The target is an interleukin-8-like protein from Galeoidea.

Target sequence: MNSKVTLIILILFALYMDSTQAGRTGMNLRCNCIKTRSKPIHPKLIQDIKILKSRPHCPNVEIIVSVKGNEVCLNPKALWVKMIVNSFFKKQMNFSEEKADV

Starting nanobody sequence: EVQLVESGGGLVQPGRSLTLSCAASGFVSEGDMMGWYRQAPGKQRELVAALWFEFTHYADSVKGRFTISRDNAKNSIYLQMNSLRPEDTALYYCALARSKNYFDKADDFIYWGQGTQVTVSS

Folding the sequences together gives this model.
Amino acid sequence: MNSKVTLIILILFALYMDSTQAGRTGMNLRCNCIKTRSKPIHPKLIQDIKILKSRPHCPNVEIIVSVKGNEVCLNPKALWVKMIVNSFFKKQMNFSEEKADV
Amino acid sequence: EVQLVESGGGLVQPGRSLTLSCAASGFVSEGDMMGWYRQAPGKQRELVAALWFEFTHYADSVKGRFTISRDNAKNSIYLQMNSLRPEDTALYYCALARSKNYFDKADDFIYWGQGTQVTVSS
């Protein structure tokens, strides 16, 4: 058995194990969104929007929209996403001002 | 291909109003995003207002004072600037991002006008 090859395999395995153990601190990885869509969605295809604030198990703000019955995660930092979200908040803010905002 | 031409800049006193225009030559779709950026001397270029379909976005510093609008028949957008302040002094650029690009940041805007100067001073 080639001892150099054996040592290299053990080193690679140890590096692999270290990277997988680093993931154990990922309580923040309990977010609903793993990946966000980059391409803009035509606004008329959006049926519903959910905005999840930062919370103990997910420090990220999450924007989740319904498109043709499927949920799609959007990047909260993308300008087109902010524009869609602001439009929905503008409508909700008008109702909240009439109903005593909490 | 699109060319953007801004107009309407000038020198105004604080508290006054000014309307900027941006005429686009070439095809512009409602799915394209158009907007206004500004750059003051020694500062980074910043988004002022953007328009995409019926949606608008404004920088916090201009909310309630500036209004972006579109006239599709003239292939133009406008920026109505009310209650102008000295800190609004900047070179104002019209910009366009195509619908096939990501609208994440300024780098996604690939067409730019040459700019129109707005100076607000007493």

Every structure and binding outcome here is a computed prediction, and none was measured.

## Design 1: p.Trp52Tyr

The starting nanobody is our first parent sequence, with residues numbered sequentially along each chain. We swap its CDR2 residue Trp52, which lies against target Pro40, Pro43, Trp80, Met83 and Ile84, for tyrosine. The predicted effect on binding, judged against the parent sequence, is a reduction. No reliable binding pose emerges, perhaps because the smaller, more polar ring covers this hydrophobic patch less well. Only improvements are carried forward, so tryptophan stays.

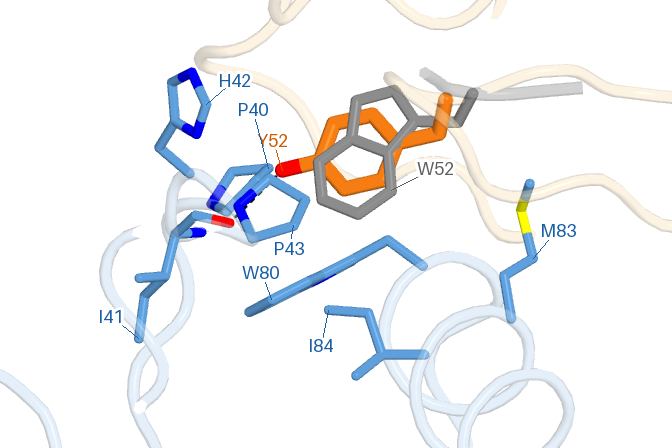
The p.Trp52Tyr swap near target Pro40, Pro43, Trp80, Met83 and Ile84, with the old side chain gray, the new one orange and target residues blue. The close-ups each come from a single predicted structure, whose polar contacts are dashed; the text goes by what most predictions agree on, which may be fewer bonds.

## Design 2: p.Met33Ile/p.Asn101Val

Binder Met33, in CDR1, touches target Leu79, Trp80 and Met83, while Asn101 in CDR3 has no consistent partner. The variant, set against the parent sequence, is predicted to be a weaker binder. Its placement is uncertain. Branched isoleucine may fit less readily than flexible methionine, although either swap could be responsible.

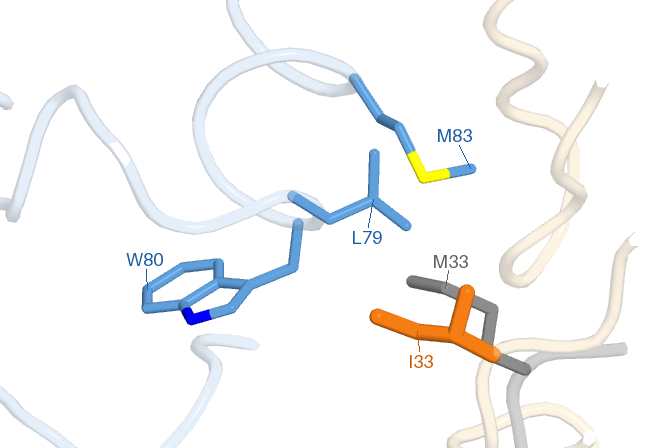
The p.Met33Ile swap beside target Leu79, Trp80 and Met83.

## Design 3: p.Trp52Met/p.Asp104Val

Binder Trp52 gives way to methionine over the hydrophobic patch, and CDR3's Asp104, which grazes target Lys77, Ala78 and Trp80, becomes valine. The computed effect is unfavorable for binding. The model settles on no dependable arrangement. Methionine is nonpolar but lacks tryptophan's broad face, a plausible cost that we cannot separate from the second swap.

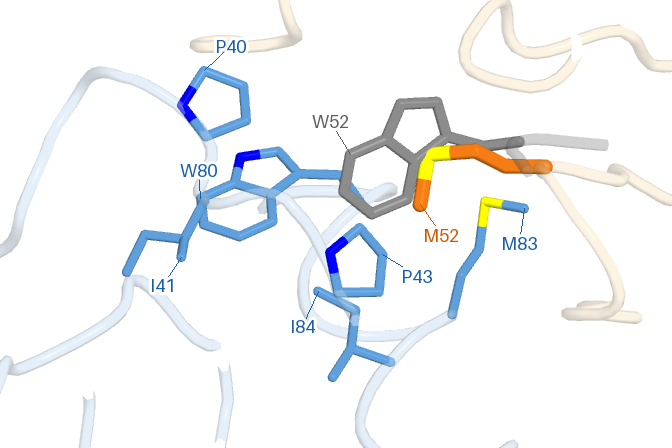
The p.Trp52Met swap among target Pro40, Pro43, Trp80, Met83 and Ile84.

## Design 4: p.Thr56Phe/p.Ser99Phe

Two small binder residues become phenylalanine: Thr56 in CDR2, which brushes target Met83, and Ser99 in CDR3, which brushes target Pro40. Predicted binding holds, and the parent sequence stays. Binder Phe99 now rests on target Pro40, while Phe56 remains peripheral. The nanobody also shifts, and its Phe109 leaves target Leu79, so gain and loss may cancel.

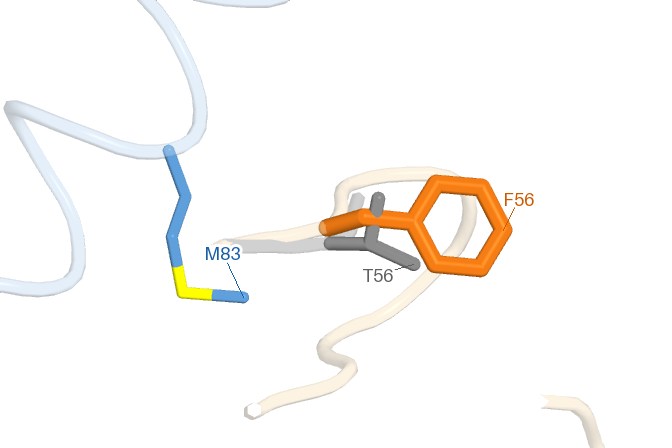
The p.Thr56Phe swap next to target Met83.

## Design 5: p.Ser99Glu/p.Asp104Asn

This pair moves a negative charge within CDR3, adding one at Ser99, near target Pro40, and removing one at Asp104, near target Lys77, Ala78 and Trp80. The expected effect on binding, relative to the parent sequence, is neutral. Binder Glu99 still only skims target Pro40. Binder Asn104 settles against target Ala78, possibly offset by binder Phe109 losing target Leu79.

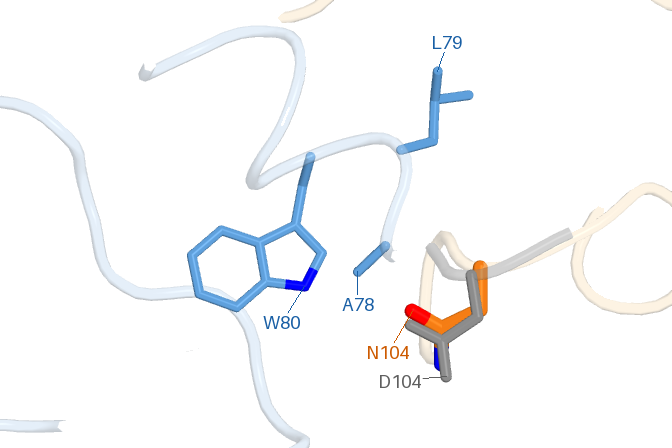
The p.Asp104Asn swap with target Ala78, Leu79 and Trp80.

## Design 6: p.Ala50Tyr/p.Asp104Val

Ala50 in CDR2, which sits against target Met83, becomes tyrosine, and the binder's lightly engaged Asp104 again becomes valine. Compared with the parent sequence, this variant is a much weaker predicted binder. It has no trustworthy pose. A space that suits a methyl group may be too tight for an aromatic ring, though the valine could also contribute.

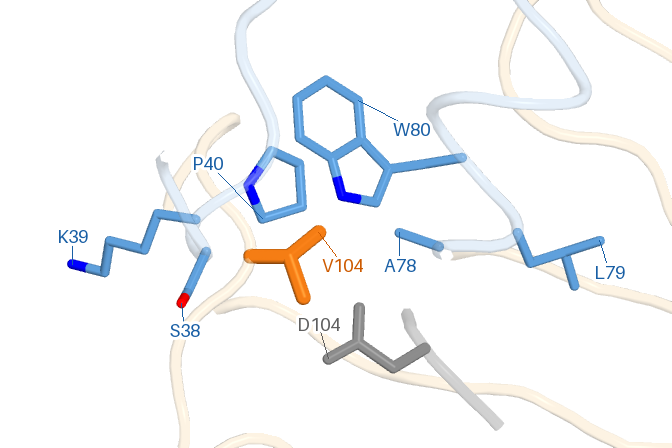
The p.Asp104Val swap, overlaid on the parent's pose, near target Ser38 to Pro40 and Ala78 to Trp80.

## Design 7: p.Phe53Tyr

Phe53 in CDR2 leans on target His42 and Pro43, and this swap adds just a hydroxyl to its ring. The modelled effect is favorable for binding, and the design becomes the parent sequence. Binder Tyr53 keeps the same partners, so the contacts do not explain the gain. Both side chains offer a flat face, which generally pairs well with histidine and proline rings.

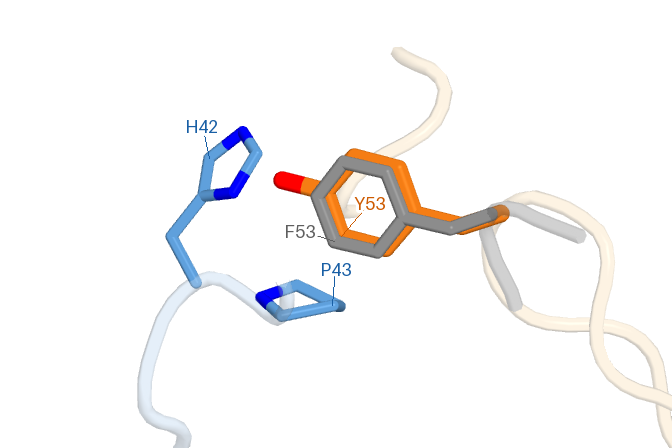
The p.Phe53Tyr swap beside target His42 and Pro43.

## Design 8: p.Tyr53Arg/p.Asp104Asn

Arginine replaces binder Tyr53 at target His42 and Pro43. Asparagine replaces binder Asp104, which now lightly touches target Ser38 and Asn75. Predicted binding worsens sharply, and the nanobody cannot be placed reliably. Since p.Asp104Asn appears in a neutral pair in design 5, suspicion falls mainly on trading an aromatic ring for a flexible, charged chain.

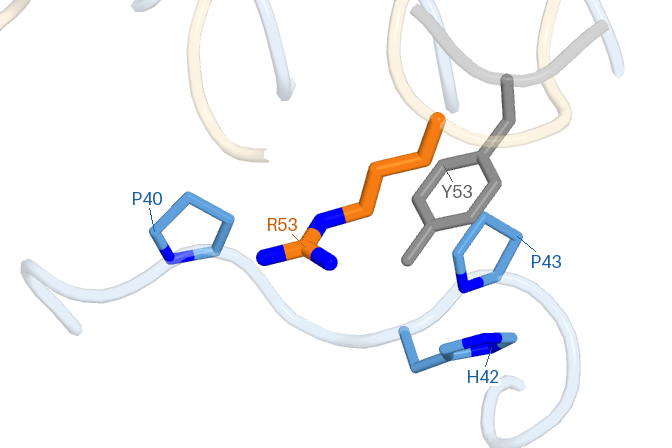
The p.Tyr53Arg swap with target Pro40, His42 and Pro43.

## Design 9: p.Leu51Trp/p.Tyr53Leu

Both swaps lie in CDR2, where Leu51 scarcely reaches target Met83 and Tyr53 covers target His42 and Pro43. The computed effect on binding, judged against the parent sequence, is a large reduction. With no dependable pose, we can only infer causes: leucine may be a poor substitute for the ring, or bulky tryptophan may distort the loop.

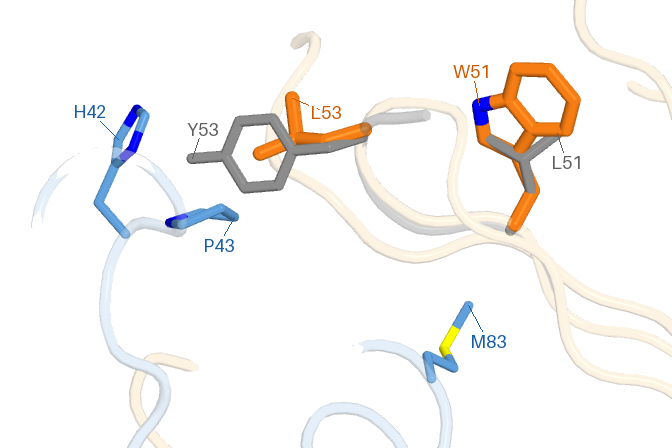
The p.Leu51Trp/p.Tyr53Leu swaps, overlaid on the parent's pose, with target His42, Pro43 and Met83.

## Design 10: p.Tyr53Met/p.Tyr102Lys

The binder gives up two tyrosines, Tyr53 on target His42 and Pro43, and CDR3's Tyr102 on target Lys39. Set against the parent sequence, the variant is expected to bind far more weakly. Binder Met53 retains both partners, while Lys102 meets target Ser38 instead. Lost aromatic surface could matter, as could a new positive charge near target Lys39.

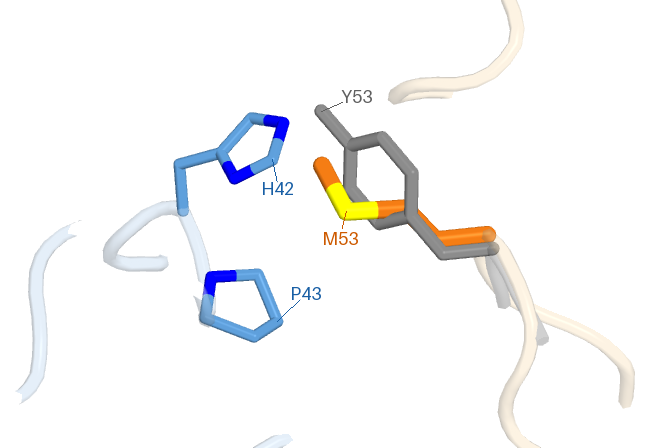
The p.Tyr53Met swap next to target His42 and Pro43.

## Design 11: p.Ser99Asp/p.Lys100Ala

These swaps make CDR3 more negative, replacing Ser99 and Lys100, which only graze target Pro40 and Lys39 respectively. The predicted effect is favorable for binding, and both enter the parent sequence. Binder Asp99 presses on target Pro40, and Ala100 brushes target Pro40 and Trp80. The unchanged binder Asn101 now lies against target Ser38 and Pro40 and hydrogen-bonds to target Trp80. Less positive charge near target Lys39 may let the loop settle closer, but neither swap can be credited alone.

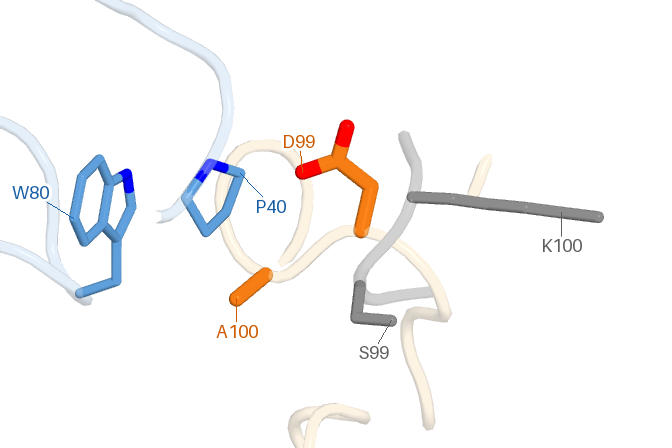
The p.Ser99Asp/p.Lys100Ala swaps near target Pro40 and Trp80.

## Design 12: p.Tyr53Phe/p.His57Ile

Binder Tyr53, on target His42 and Pro43, returns to phenylalanine, while CDR2's His57, on target Leu79 and Met83, becomes isoleucine. Modelled binding improves, giving a new parent sequence. Both positions keep their partners. Elsewhere, binder Asp99 loosens from target Pro40, and hydrogen bonds disappear from binder Asn101 to target Trp80 and from binder Asp104 to the target's Leu79 backbone. Since design 7 favors tyrosine over phenylalanine, a better hydrophobic match at position 57 is a reasonable inference, though that swap is not tested alone.

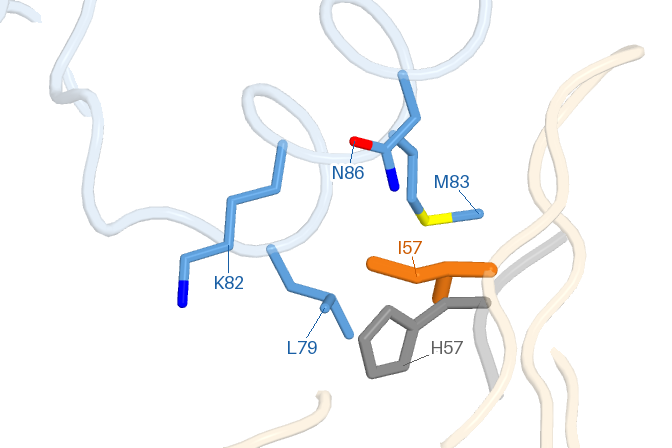
The p.His57Ile swap among target Leu79, Lys82, Met83 and Asn86.

## Design 13: p.Ala50Leu

Binder Ala50, now only lightly touching target Met83, grows to leucine. The predicted effect on binding, relative to the parent sequence, is a reduction. Leu50 reaches target Leu79, but the binder's Ile57 and framework Leu47 both lose that same partner. The larger side chain seems to crowd out its neighbors, consistent with the tyrosine result in design 6.

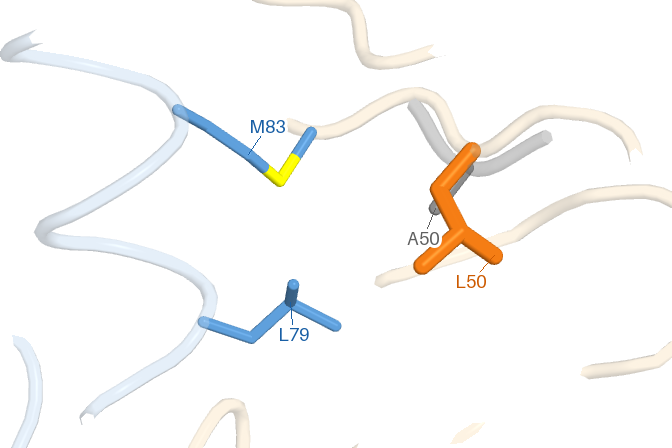
The p.Ala50Leu swap beside target Leu79 and Met83.

## Design 14: p.Phe55Val

Phe55 in CDR2 spans target Pro43, Met83, Ile84 and Ser87, and here it shrinks to valine. The variant is predicted to bind about as well as the parent sequence, which is retained. Val55 loses only target Ile84, and binder Asn101 leaves target Ser38. In possible compensation, binder Ala50 closes on target Met83, and binder Glu54 on target Pro43 and Lys44.

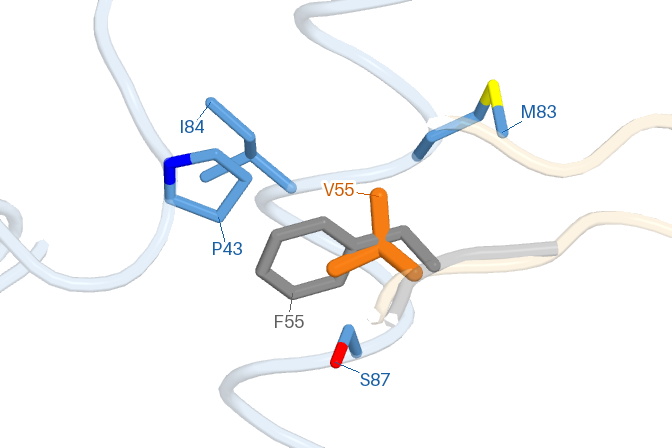
The p.Phe55Val swap with target Pro43, Met83, Ile84 and Ser87.

## Design 15: p.Ala100Arg/p.Asn101Thr

In CDR3, Ala100 skims target Pro40 and Trp80, and Asn101 rests on target Ser38 and Pro40. The computed effect of replacing both is unfavorable for binding. Binder Arg100 finds no stable partner, and Thr101 hardly reaches target Pro40. Binder Tyr102 gains target Lys39, but binder Asp104 loses target Leu79. The long cationic chain, the branched threonine or both may unseat the loop.

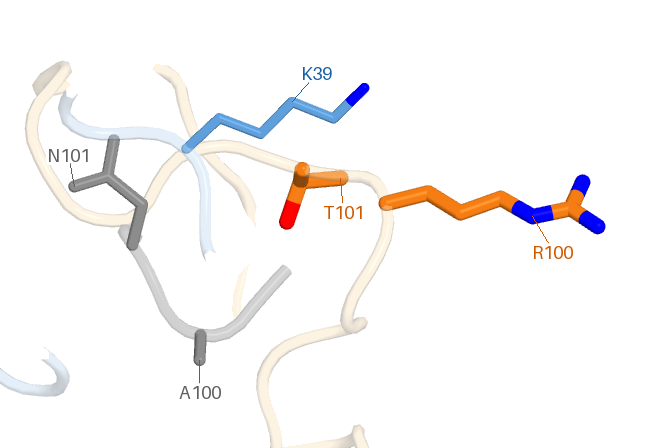
The p.Ala100Arg/p.Asn101Thr swaps near target Lys39, with the parent overlaid on the variant's pose.

## Design 16: p.Ala100Trp/p.Lys105Thr

Binder Ala100, near target Pro40 and Trp80, now becomes tryptophan, and CDR3's Lys105, which grazes target Ala78, becomes threonine. Expected binding worsens. Neither new residue engages the target consistently. Although binder Ile57 picks up target Lys82, binder Asn101 loses target Ser38 and Pro40, and binder Asp104 loses target Leu79. The resemblance to design 15 suggests that bulk at position 100 disturbs the loop even without a charge, though both designs carry a second swap.

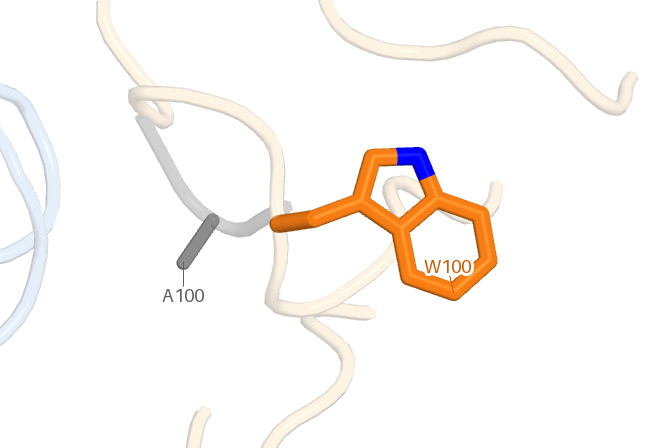
The p.Ala100Trp swap, with the parent overlaid on the variant's pose and no target residue near enough to draw.

## Design 17: p.Asp99Tyr/p.Asp104Ala

Two acidic binder residues are replaced: Asp99, in light contact with target Pro40, and Asp104, against target Leu79. The modelled effect on binding, judged against the parent sequence, is a large reduction. No reliable pose is available to explain it. Design 4 tolerates a ring at position 99, so size alone is unconvincing; the present loop may depend on Asp104's contact or on its overall charge.

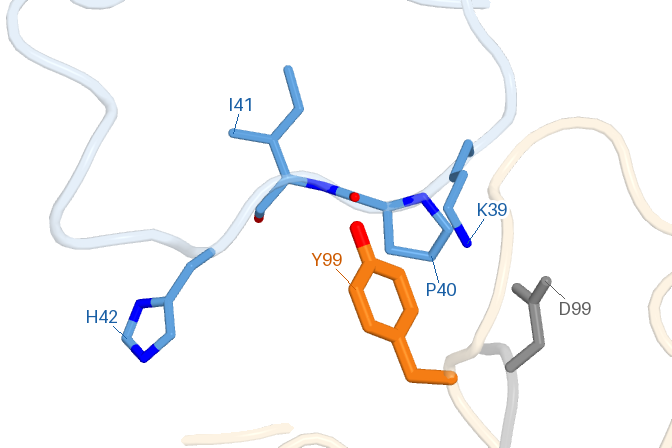
The p.Asp99Tyr swap, overlaid on the parent's pose, with target Lys39, Pro40, Ile41 and His42.

## Design 18: p.Trp52Met/p.Phe103Met

Methionine replaces both binder Trp52, on target Pro43, Trp80, Met83 and Ile84, and CDR3's Phe103, on target Leu79. Set against the parent sequence, this variant is a far weaker predicted binder. Its position is uncertain, as in each design lacking Trp52. Flexible chains probably cannot reproduce the broad, rigid surfaces of these rings.

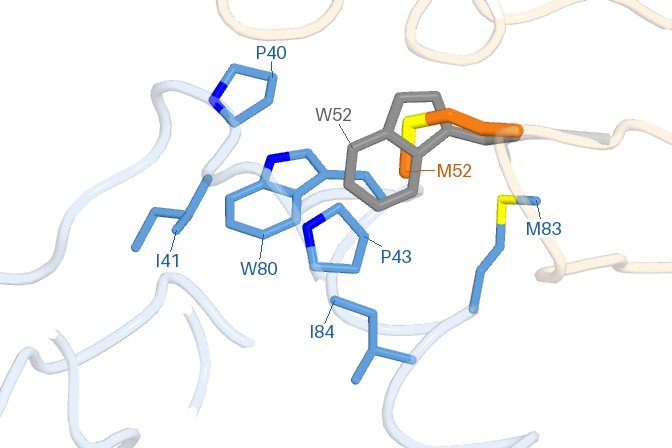
The p.Trp52Met swap, overlaid on the parent's pose, among target Pro40, Pro43, Trp80, Met83 and Ile84.

## Design 19: p.Met33Asn

Binder Met33, nestled against target Leu79, Trp80 and Met83, becomes asparagine. The predicted effect is strongly unfavorable for binding. Asn33 only brushes target Leu79 and Met83. Binder Leu47 and Ile57 lose target Leu79, and binder Asn101 loses target Pro40, while binder Ile57 and Phe103 gain target Lys82 and Lys77 respectively. A shorter, polar side chain likely leaves the hydrophobic center poorly filled and unsettles the packing around it.

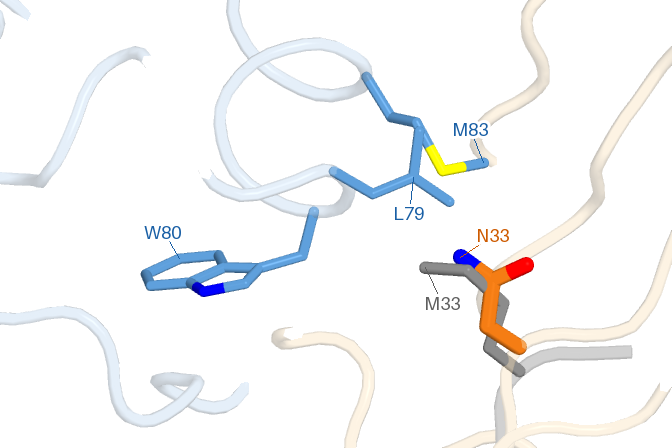
The p.Met33Asn swap beside target Leu79, Trp80 and Met83.

## What the predictions favor

The best of the series is design 12, which has a confidently modelled interface and is predicted to bind far better than the start. It carries p.His57Ile/p.Ser99Asp/p.Lys100Ala, with position 53 back at phenylalanine.

Final sequence: EVQLVESGGGLVQPGRSLTLSCAASGFVSEGDMMGWYRQAPGKQRELVAALWFEFTIYADSVKGRFTISRDNAKNSIYLQMNSLRPEDTALYYCALARDANYFDKADDFIYWGQGTQVTVSS

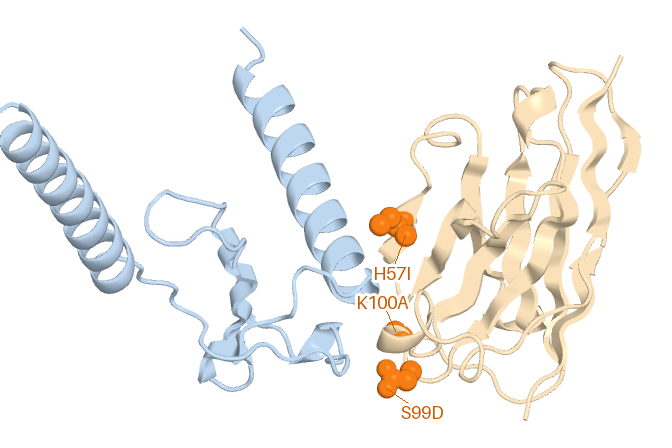
The whole final complex, with the target pale blue, the binder pale orange and side chains that differ from the start as orange spheres.

The predictions favor a binder that covers the target's helical Leu79, Trp80, Met83 and Ile84, along with nearby Pro43, with well-fitted nonpolar side chains. On the binder, that means flexible methionine at 33, broad tryptophan at 52, and aliphatic support from Leu47 and Ile57. Position 53 does best with an aromatic ring facing target His42 and Pro43, whereas position 55 accepts either phenylalanine or valine.

In CDR3, the favored combination is Asp99 with a small Ala100, leaving binder Asn101 against target Ser38 and Pro40, and binder Phe103 and Asp104 against target Leu79. The predictions argue against bulk at binder positions 50 and 100, a short polar residue at 33, and losing the rings at 52 or 53. A new contact appears to offer little if making it displaces the neighbors already on the target.